Researcher: The target is a DUF721 domain-containing protein from an Acidimicrobiia bacterium, possibly just one domain of it.

Its sequence: MLRAMRGVDAAAMGGVFGTWDEAVGPAVAAHARPVRLDEGVLTVRVDDPSWATQMRLLEHDVRARVKAACGVDLVRVEVRVERADRRR

The starting design, an 80-residue minibinder: SNFTKEEAKALIELHIERYARSKREYKELERSGDKSKKTLKYMKELEKGMKDIKENLEGKFKENPEFKKHREKFEKIVAQ

A model of the two together, with the target as the first chain:
Amino acid sequence: MLRAMRGVDAAAMGGVFGTWDEAVGPAVAAHARPVRLDEGVLTVRVDDPSWATQMRLLEHDVRARVKAACGVDLVRVEVRVERADRRR
Amino acid sequence: SNFTKEEAKALIELHIERYARSKREYKELERSGDKSKKTLKYMKELEKGMKDIKENLEGKFKENPEFKKHREKFEKIVAQ
């Protein structure tokens, strides 16, 4: 399963990027951006911990909306908060 | 932690849709009569998810009292 999804990841990422704003709506899209799709795991960057909380609560809805918009069946959505401190 | 009114509206709509979908799925599993450990565990996860969403929505309705129609829609879904 995961290896088969790897073979589709580049085309699937293009589909997710092209339909993201439609799938989640402009308000969410302004604060949450897909940045990577790897083996069915979509990494979404958010700019605020409050938005990270909301995106994690909505994980299953986001997966359903992405599948409806572009046919990609995500395994998981990982949320990464973008922070100014990058010295780690 | 600041949501604009448009952002709060969008989040409220998404959470209501998520709750409604979870409730439909839960009812479908109930009707199926499937009492396997796997299905019962999943049904408990659906219940927990619905509880978490409901608590988040109640907070948003307190912070955004102008969304009365959304609150009424949600209350009808909960009552089903």

What is the site like?

Modeller: It is helical. The target offers nonpolar surface at A27, W51, L57 and L58, polar groups at H31, S50, T53, Q54 and H60, and charges at D61 and R65. The binder meets it mainly with its first helix, helped by a loop and the second helix. All the structures and effects here are computed, from predictions assessed at the interface, and none is measured.

Researcher: Take A10→V/I53→Q. The binder's A10, in the first helix, grazes the target's A27, and its I53, in the second, grazes the target's L57.

Modeller: Predicted affinity is higher, and this mutant becomes the running best. V10 packs against A27 and Q53 hydrogen-bonds to the backbone of L57, though the binder's L14 loses touch with the target's R65. The fuller side chain or the added bond could each account for the gain.

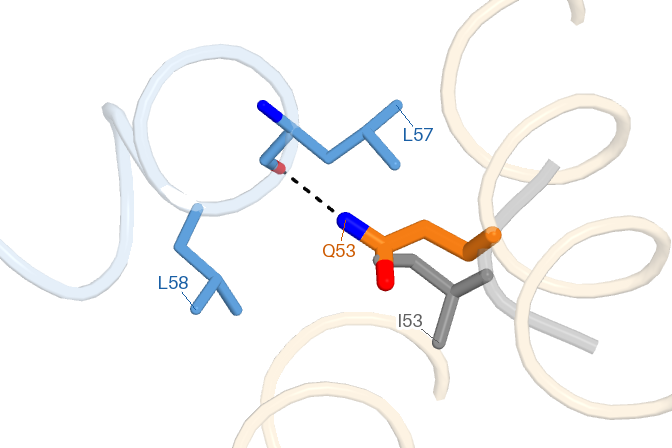
I53→Q beside target L57 and L58, with the old side chain gray, the new one orange and target residues blue, as in every close-up. These views use one predicted model apiece and draw its polar contacts as dashes; a bond that most other predictions lack is treated as absent in the text.

Researcher: What about S1→A/E7→M? The binder's S1 has no steady contact, while its first-helix E7 hydrogen-bonds to target H31 and rests on W51.

Modeller: It ranks far worse, and no reliable bound arrangement emerges. Methionine cannot replace the carboxylate's hydrogen bond, which seems a likelier cause than the swap at the tip of the chain.

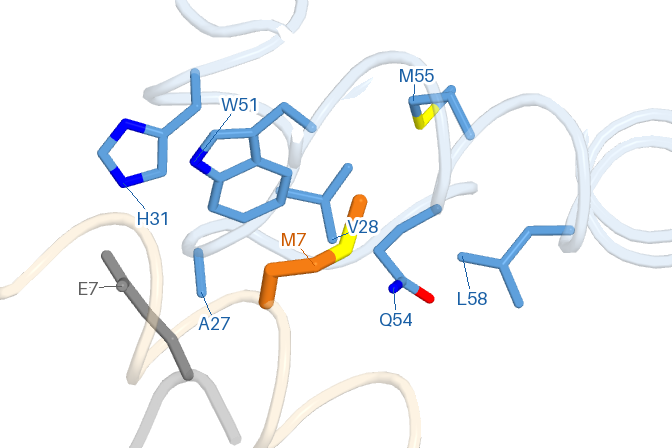
E7→M among target A27, V28, H31, W51, Q54, M55 and L58.

Researcher: And F3→H/L14→G? The binder's loop residue F3 lies against target S50, W51 and Q54, and L14, in the first helix, against L58.

Modeller: That is expected to be a much weaker binder, with its placement uncertain. Histidine is more polar than phenylalanine, and glycine both removes a side chain and tends to loosen a helix, so either could be responsible.

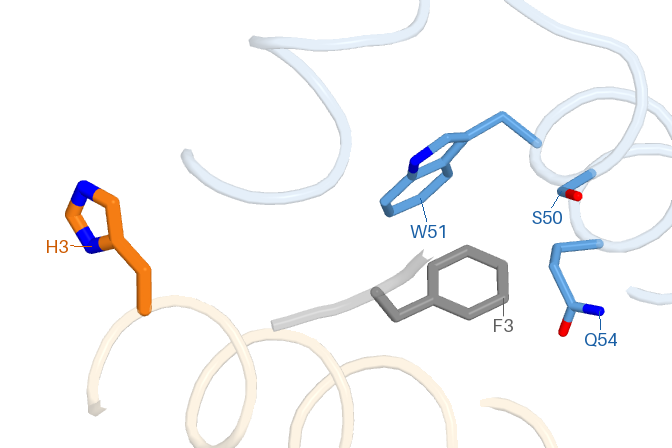
F3→H, laid onto the earlier design's pose, with target S50, W51 and Q54.

Researcher: F3→L/E17→M keeps position 3 nonpolar. The binder's first-helix E17 forms a salt bridge with target R65, but also sits near the like-charged D61.

Modeller: Predicted affinity is far lower, and the model cannot settle on a complex. Leucine lacks the flat ring that may suit the surface by W51, and methionine gives up the salt bridge along with the repulsion.

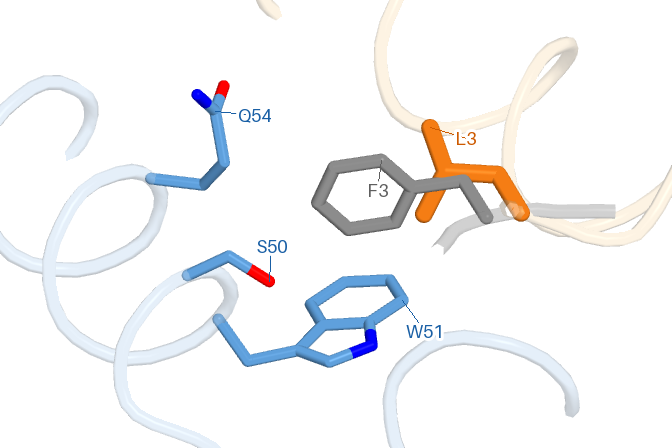
F3→L next to target S50, W51 and Q54.

Researcher: How does L11→M/R18→I fare? Both are in the binder's first helix, L11 against target W51 and Q54, R18 against H60 and D61.

Modeller: It is a much poorer predicted binder, without a dependable pose. Flexible methionine may fit less snugly than leucine, while isoleucine has neither arginine's reach nor its charge beside the acidic D61.

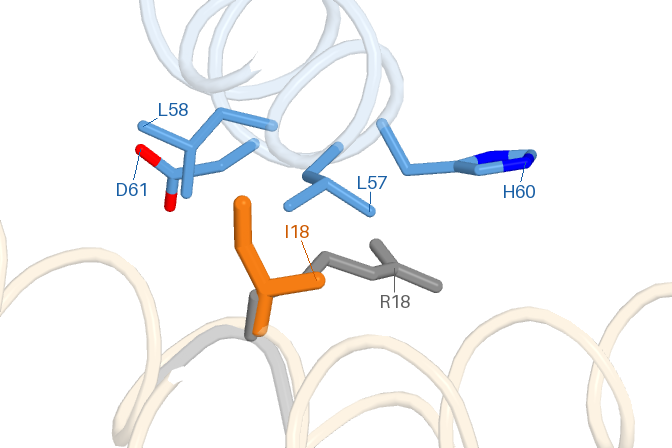
R18→I, laid onto the earlier design's pose, with target L57, L58, H60 and D61.

Researcher: Consider L14→K/D52→N. The binder's L14 covers target L58, and its second-helix D52 leans on L57.

Modeller: The pair is predicted to be very harmful, leaving the docking unresolved. Lysine would bring a positive charge to a nonpolar contact near the target's R65. That looks more disruptive than turning an acid into its amide, though the two are not separated here.

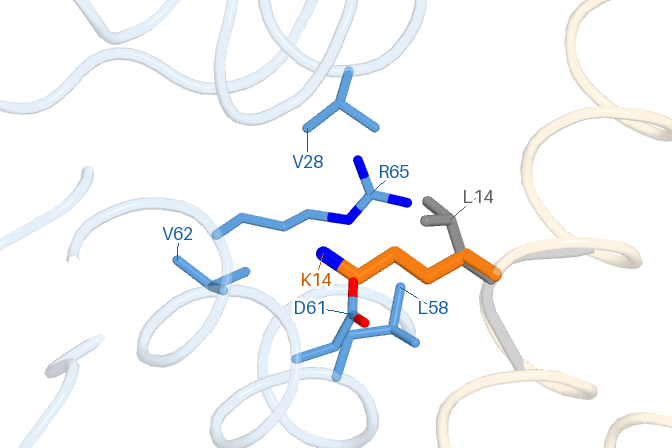
L14→K, laid onto the earlier design's pose, with target V28, L58, D61, V62 and R65.

Researcher: L14→S/N56→F changes that same contact with L58, plus the binder's second-helix N56, which touches target L57.

Modeller: This ranks far below the running best, and no convincing complex forms in the prediction. Small, polar serine would leave L58 less covered, and a phenyl ring may be too bulky at 56.

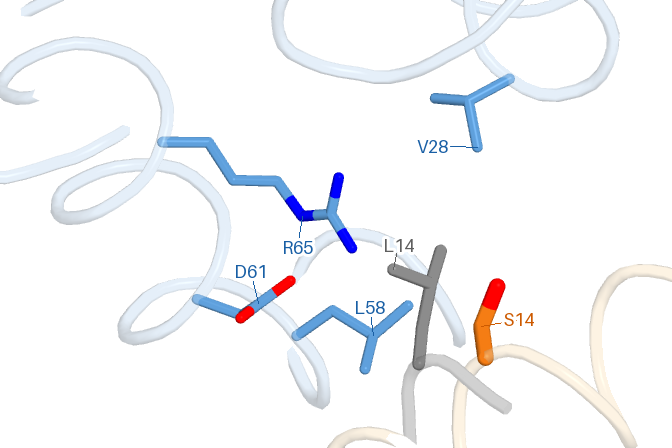
L14→S with target V28, L58, D61 and R65.

Researcher: What of L14→F/E17→N? Again the binder's L14 starts on target L58, and E17 pairs with R65 close to D61.

Modeller: Predicted affinity is lower, although the binder keeps a defined pose. F14 reaches target V24, V28, L58 and R65, while N17 loses the salt bridge and only brushes D61. A large nonpolar residue can apparently fit at 14, but its wider contact does not make this pair a gain.

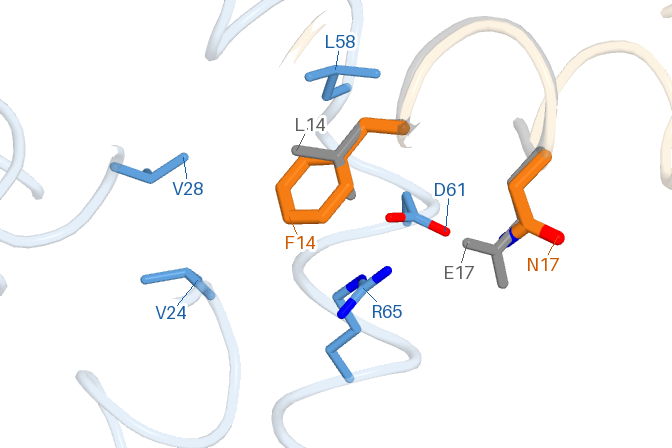
L14→F/E17→N with target V24, V28, L58, D61 and R65.

Researcher: Then E7→H/N56→D, where the binder's E7 bonds to target H31 and touches W51, and N56 rests on L57?

Modeller: Expect a far weaker binder; the prediction cannot place it with confidence. Histidine can hydrogen-bond but, like methionine, lacks glutamate's charge and shape. Aspartate may also be costly, putting a charge against nonpolar L57.

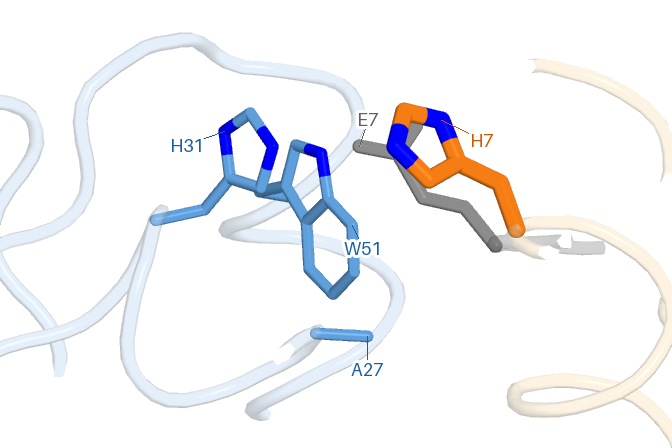
E7→H, laid onto the earlier design's pose, with target A27, H31 and W51.

Researcher: L11→M/N56→I alters the binder residue on target W51 and Q54, and the one on L57.

Modeller: It ranks much worse, with no trustworthy pose. Both mutants carrying M11 fare badly, as do those replacing N56 with phenylalanine, aspartate or isoleucine. Leucine's shape and asparagine's small neutral amide may both matter, but neither is tested alone.

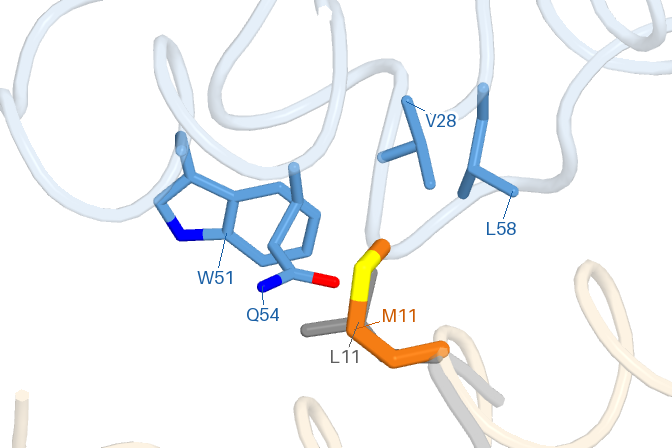
L11→M amid target V28, W51, Q54 and L58.

Researcher: How about H15→L/R18→V? The binder's first-helix H15 hydrogen-bonds to target Q54 and packs against L57 and L58, while R18 meets H60 and D61.

Modeller: Predicted affinity falls a long way, and the binding position becomes unclear. Leucine cannot make the bond to Q54, and valine is short and uncharged, so this patch probably needs more than nonpolar surface.

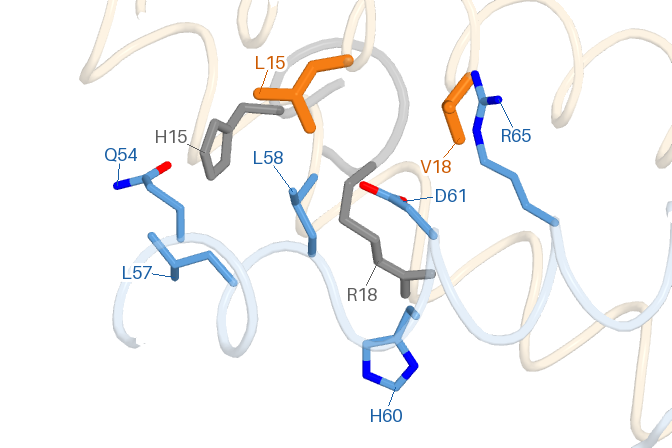
H15→L/R18→V facing target Q54, L57, L58, H60, D61 and R65.

Researcher: And L14→V/Q53→L? The binder's L14 sits on target L58, and Q53 bonds to the backbone of L57.

Modeller: The result is a far poorer predicted binder that finds no firm placement. Valine may be too short to cover L58 and is less suited to a helix, while leucine forfeits the backbone bond.

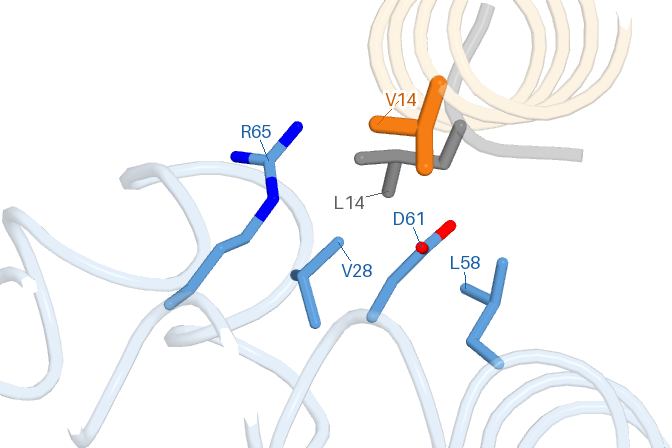
L14→V near target V28, L58, D61 and R65.

Researcher: S1→E/R21→Y involves the binder's tip and first helix. R21 pairs with target D61 in the starting design, but neither residue has a steady contact in the running best.

Modeller: These swaps are predicted to be very harmful, and the pose is left in doubt. The contacts do not explain why.

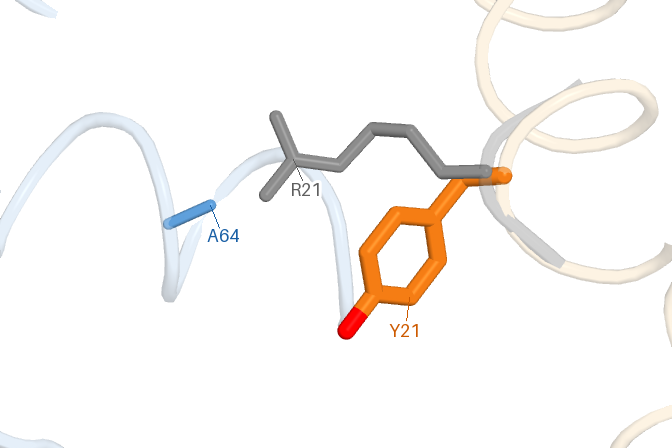
R21→Y, laid onto the earlier design's pose, with target A64.

Researcher: What happens with G49→H/Q53→I, in the binder's second helix? G49 has no steady contact, and Q53, bonded to the backbone of target L57, returns to its starting identity.

Modeller: This mutant ranks better and is the new running best. H49 now hydrogen-bonds to the L57 backbone, and I53 just skims that residue. The bond seems to pass to a position one helical turn away, and replacing glycine may also steady the helix.

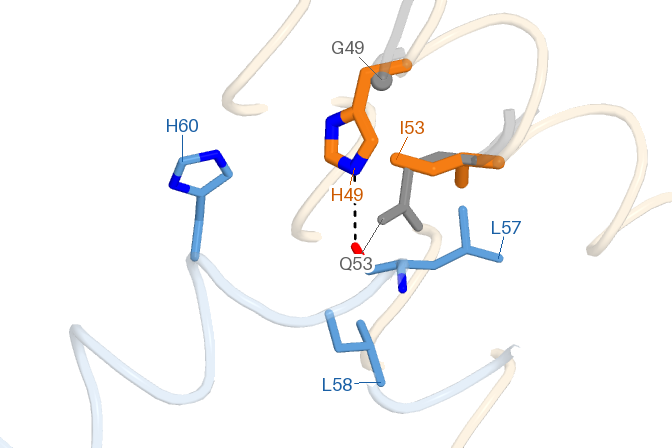
G49→H/Q53→I beside target L57, L58 and H60.

Researcher: Take H15→W/E17→D. The binder's H15 bonds to target Q54 and touches L57 and L58; E17 now only grazes R65.

Modeller: It is expected to be a much weaker binder, with no clear bound position. Tryptophan may be too large for histidine's place and, like leucine, may fail to reproduce its bond. Aspartate's poor fit to helices could contribute too.

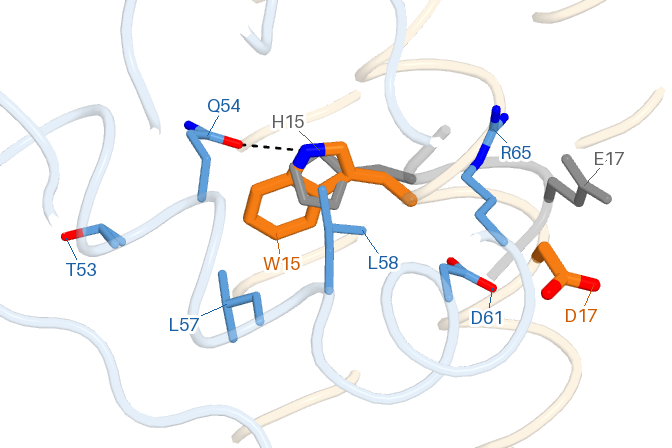
H15→W/E17→D with target T53, Q54, L57, L58, D61 and R65.

Researcher: And K60→M/K69→D? The binder's second-helix K60 hydrogen-bonds to target Q54, while K69, in the third helix, makes no lasting contact.

Modeller: Predicted affinity is higher, so both swaps join the running best. M60 touches Q54 only lightly, D69 has no steady partner, and the binder's N56 gains a hydrogen bond to Q54. Asparagine may be a better partner there than flexible lysine, though the drop in the binder's positive charge could also matter.

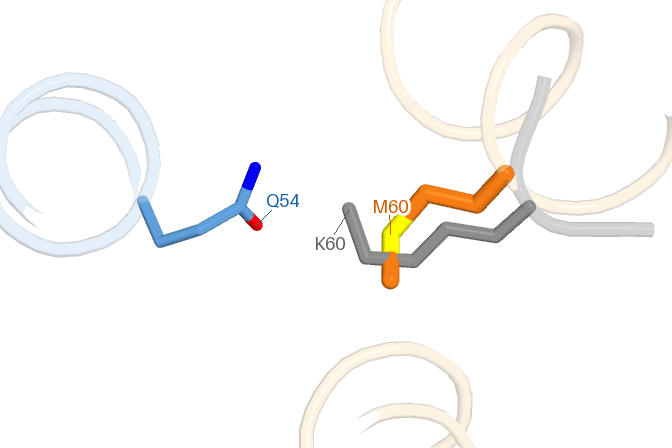
K60→M next to target Q54.

Researcher: What about R18→L/D52→N? The binder's R18 now packs against target D61 and forms a salt bridge with it, and D52 brushes L57.

Modeller: It ranks worse, so the running best stands. L18 packs against L58 and D61 without the salt bridge, and N52 still brushes L57. The binder's H15 gains packing on Q54, and its E17 pairs with R65 again while coming near the like-charged D61. Losing the positive charge at 18 is a plausible cause, consistent with the isoleucine and valine mutants.

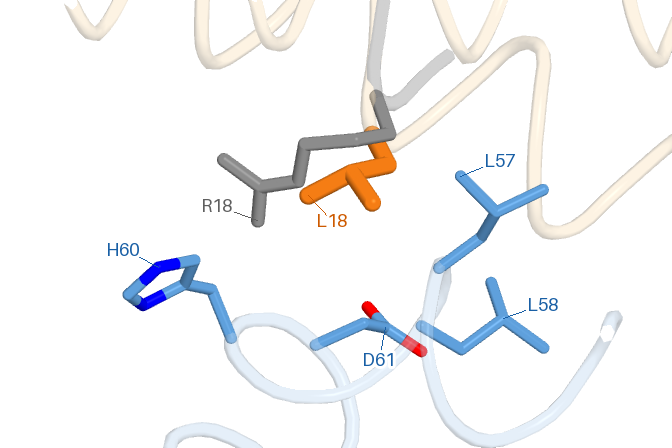
R18→L with target L57, L58, H60 and D61.

Researcher: Which design comes out best overall?

Modeller: The one carrying A10→V/G49→H/K60→M/K69→D, with position 53 back at isoleucine. It ranks far better than the start, and its interface is predicted with confidence.

Its sequence: SNFTKEEAKVLIELHIERYARSKREYKELERSGDKSKKTLKYMKELEKHMKDIKENLEGMFKENPEFKDHREKFEKIVAQ

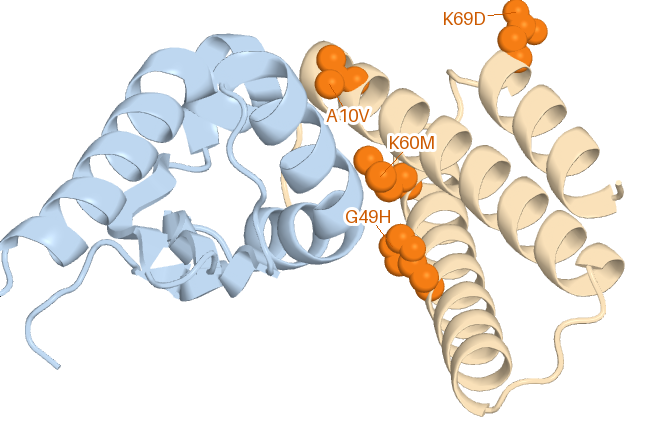
The whole final complex, with the target pale blue, the binder pale orange and side chains that differ from the start as orange spheres.

Researcher: So what does this target want from a binder?

Modeller: The predictions favor a nonpolar core with well-placed polar partners. On the binder, that means an aromatic F3 and a leucine at 11 against target W51 and Q54, a compact V10 on A27, and L14 over L58. E7 supplies a carboxylate for target H31, H15 and N56 hydrogen-bond to Q54, R18 offers a positive charge to D61, and H49 settles against L57 and H60 in the final model.

They disfavor small or charged residues at 14, nonpolar ones at 18, and giving up the side chains at 3, 7, 11, 15 or 56. The gains come with swaps around the rim of that core. Since every mutant pairs two swaps, these preferences for single positions remain inferences.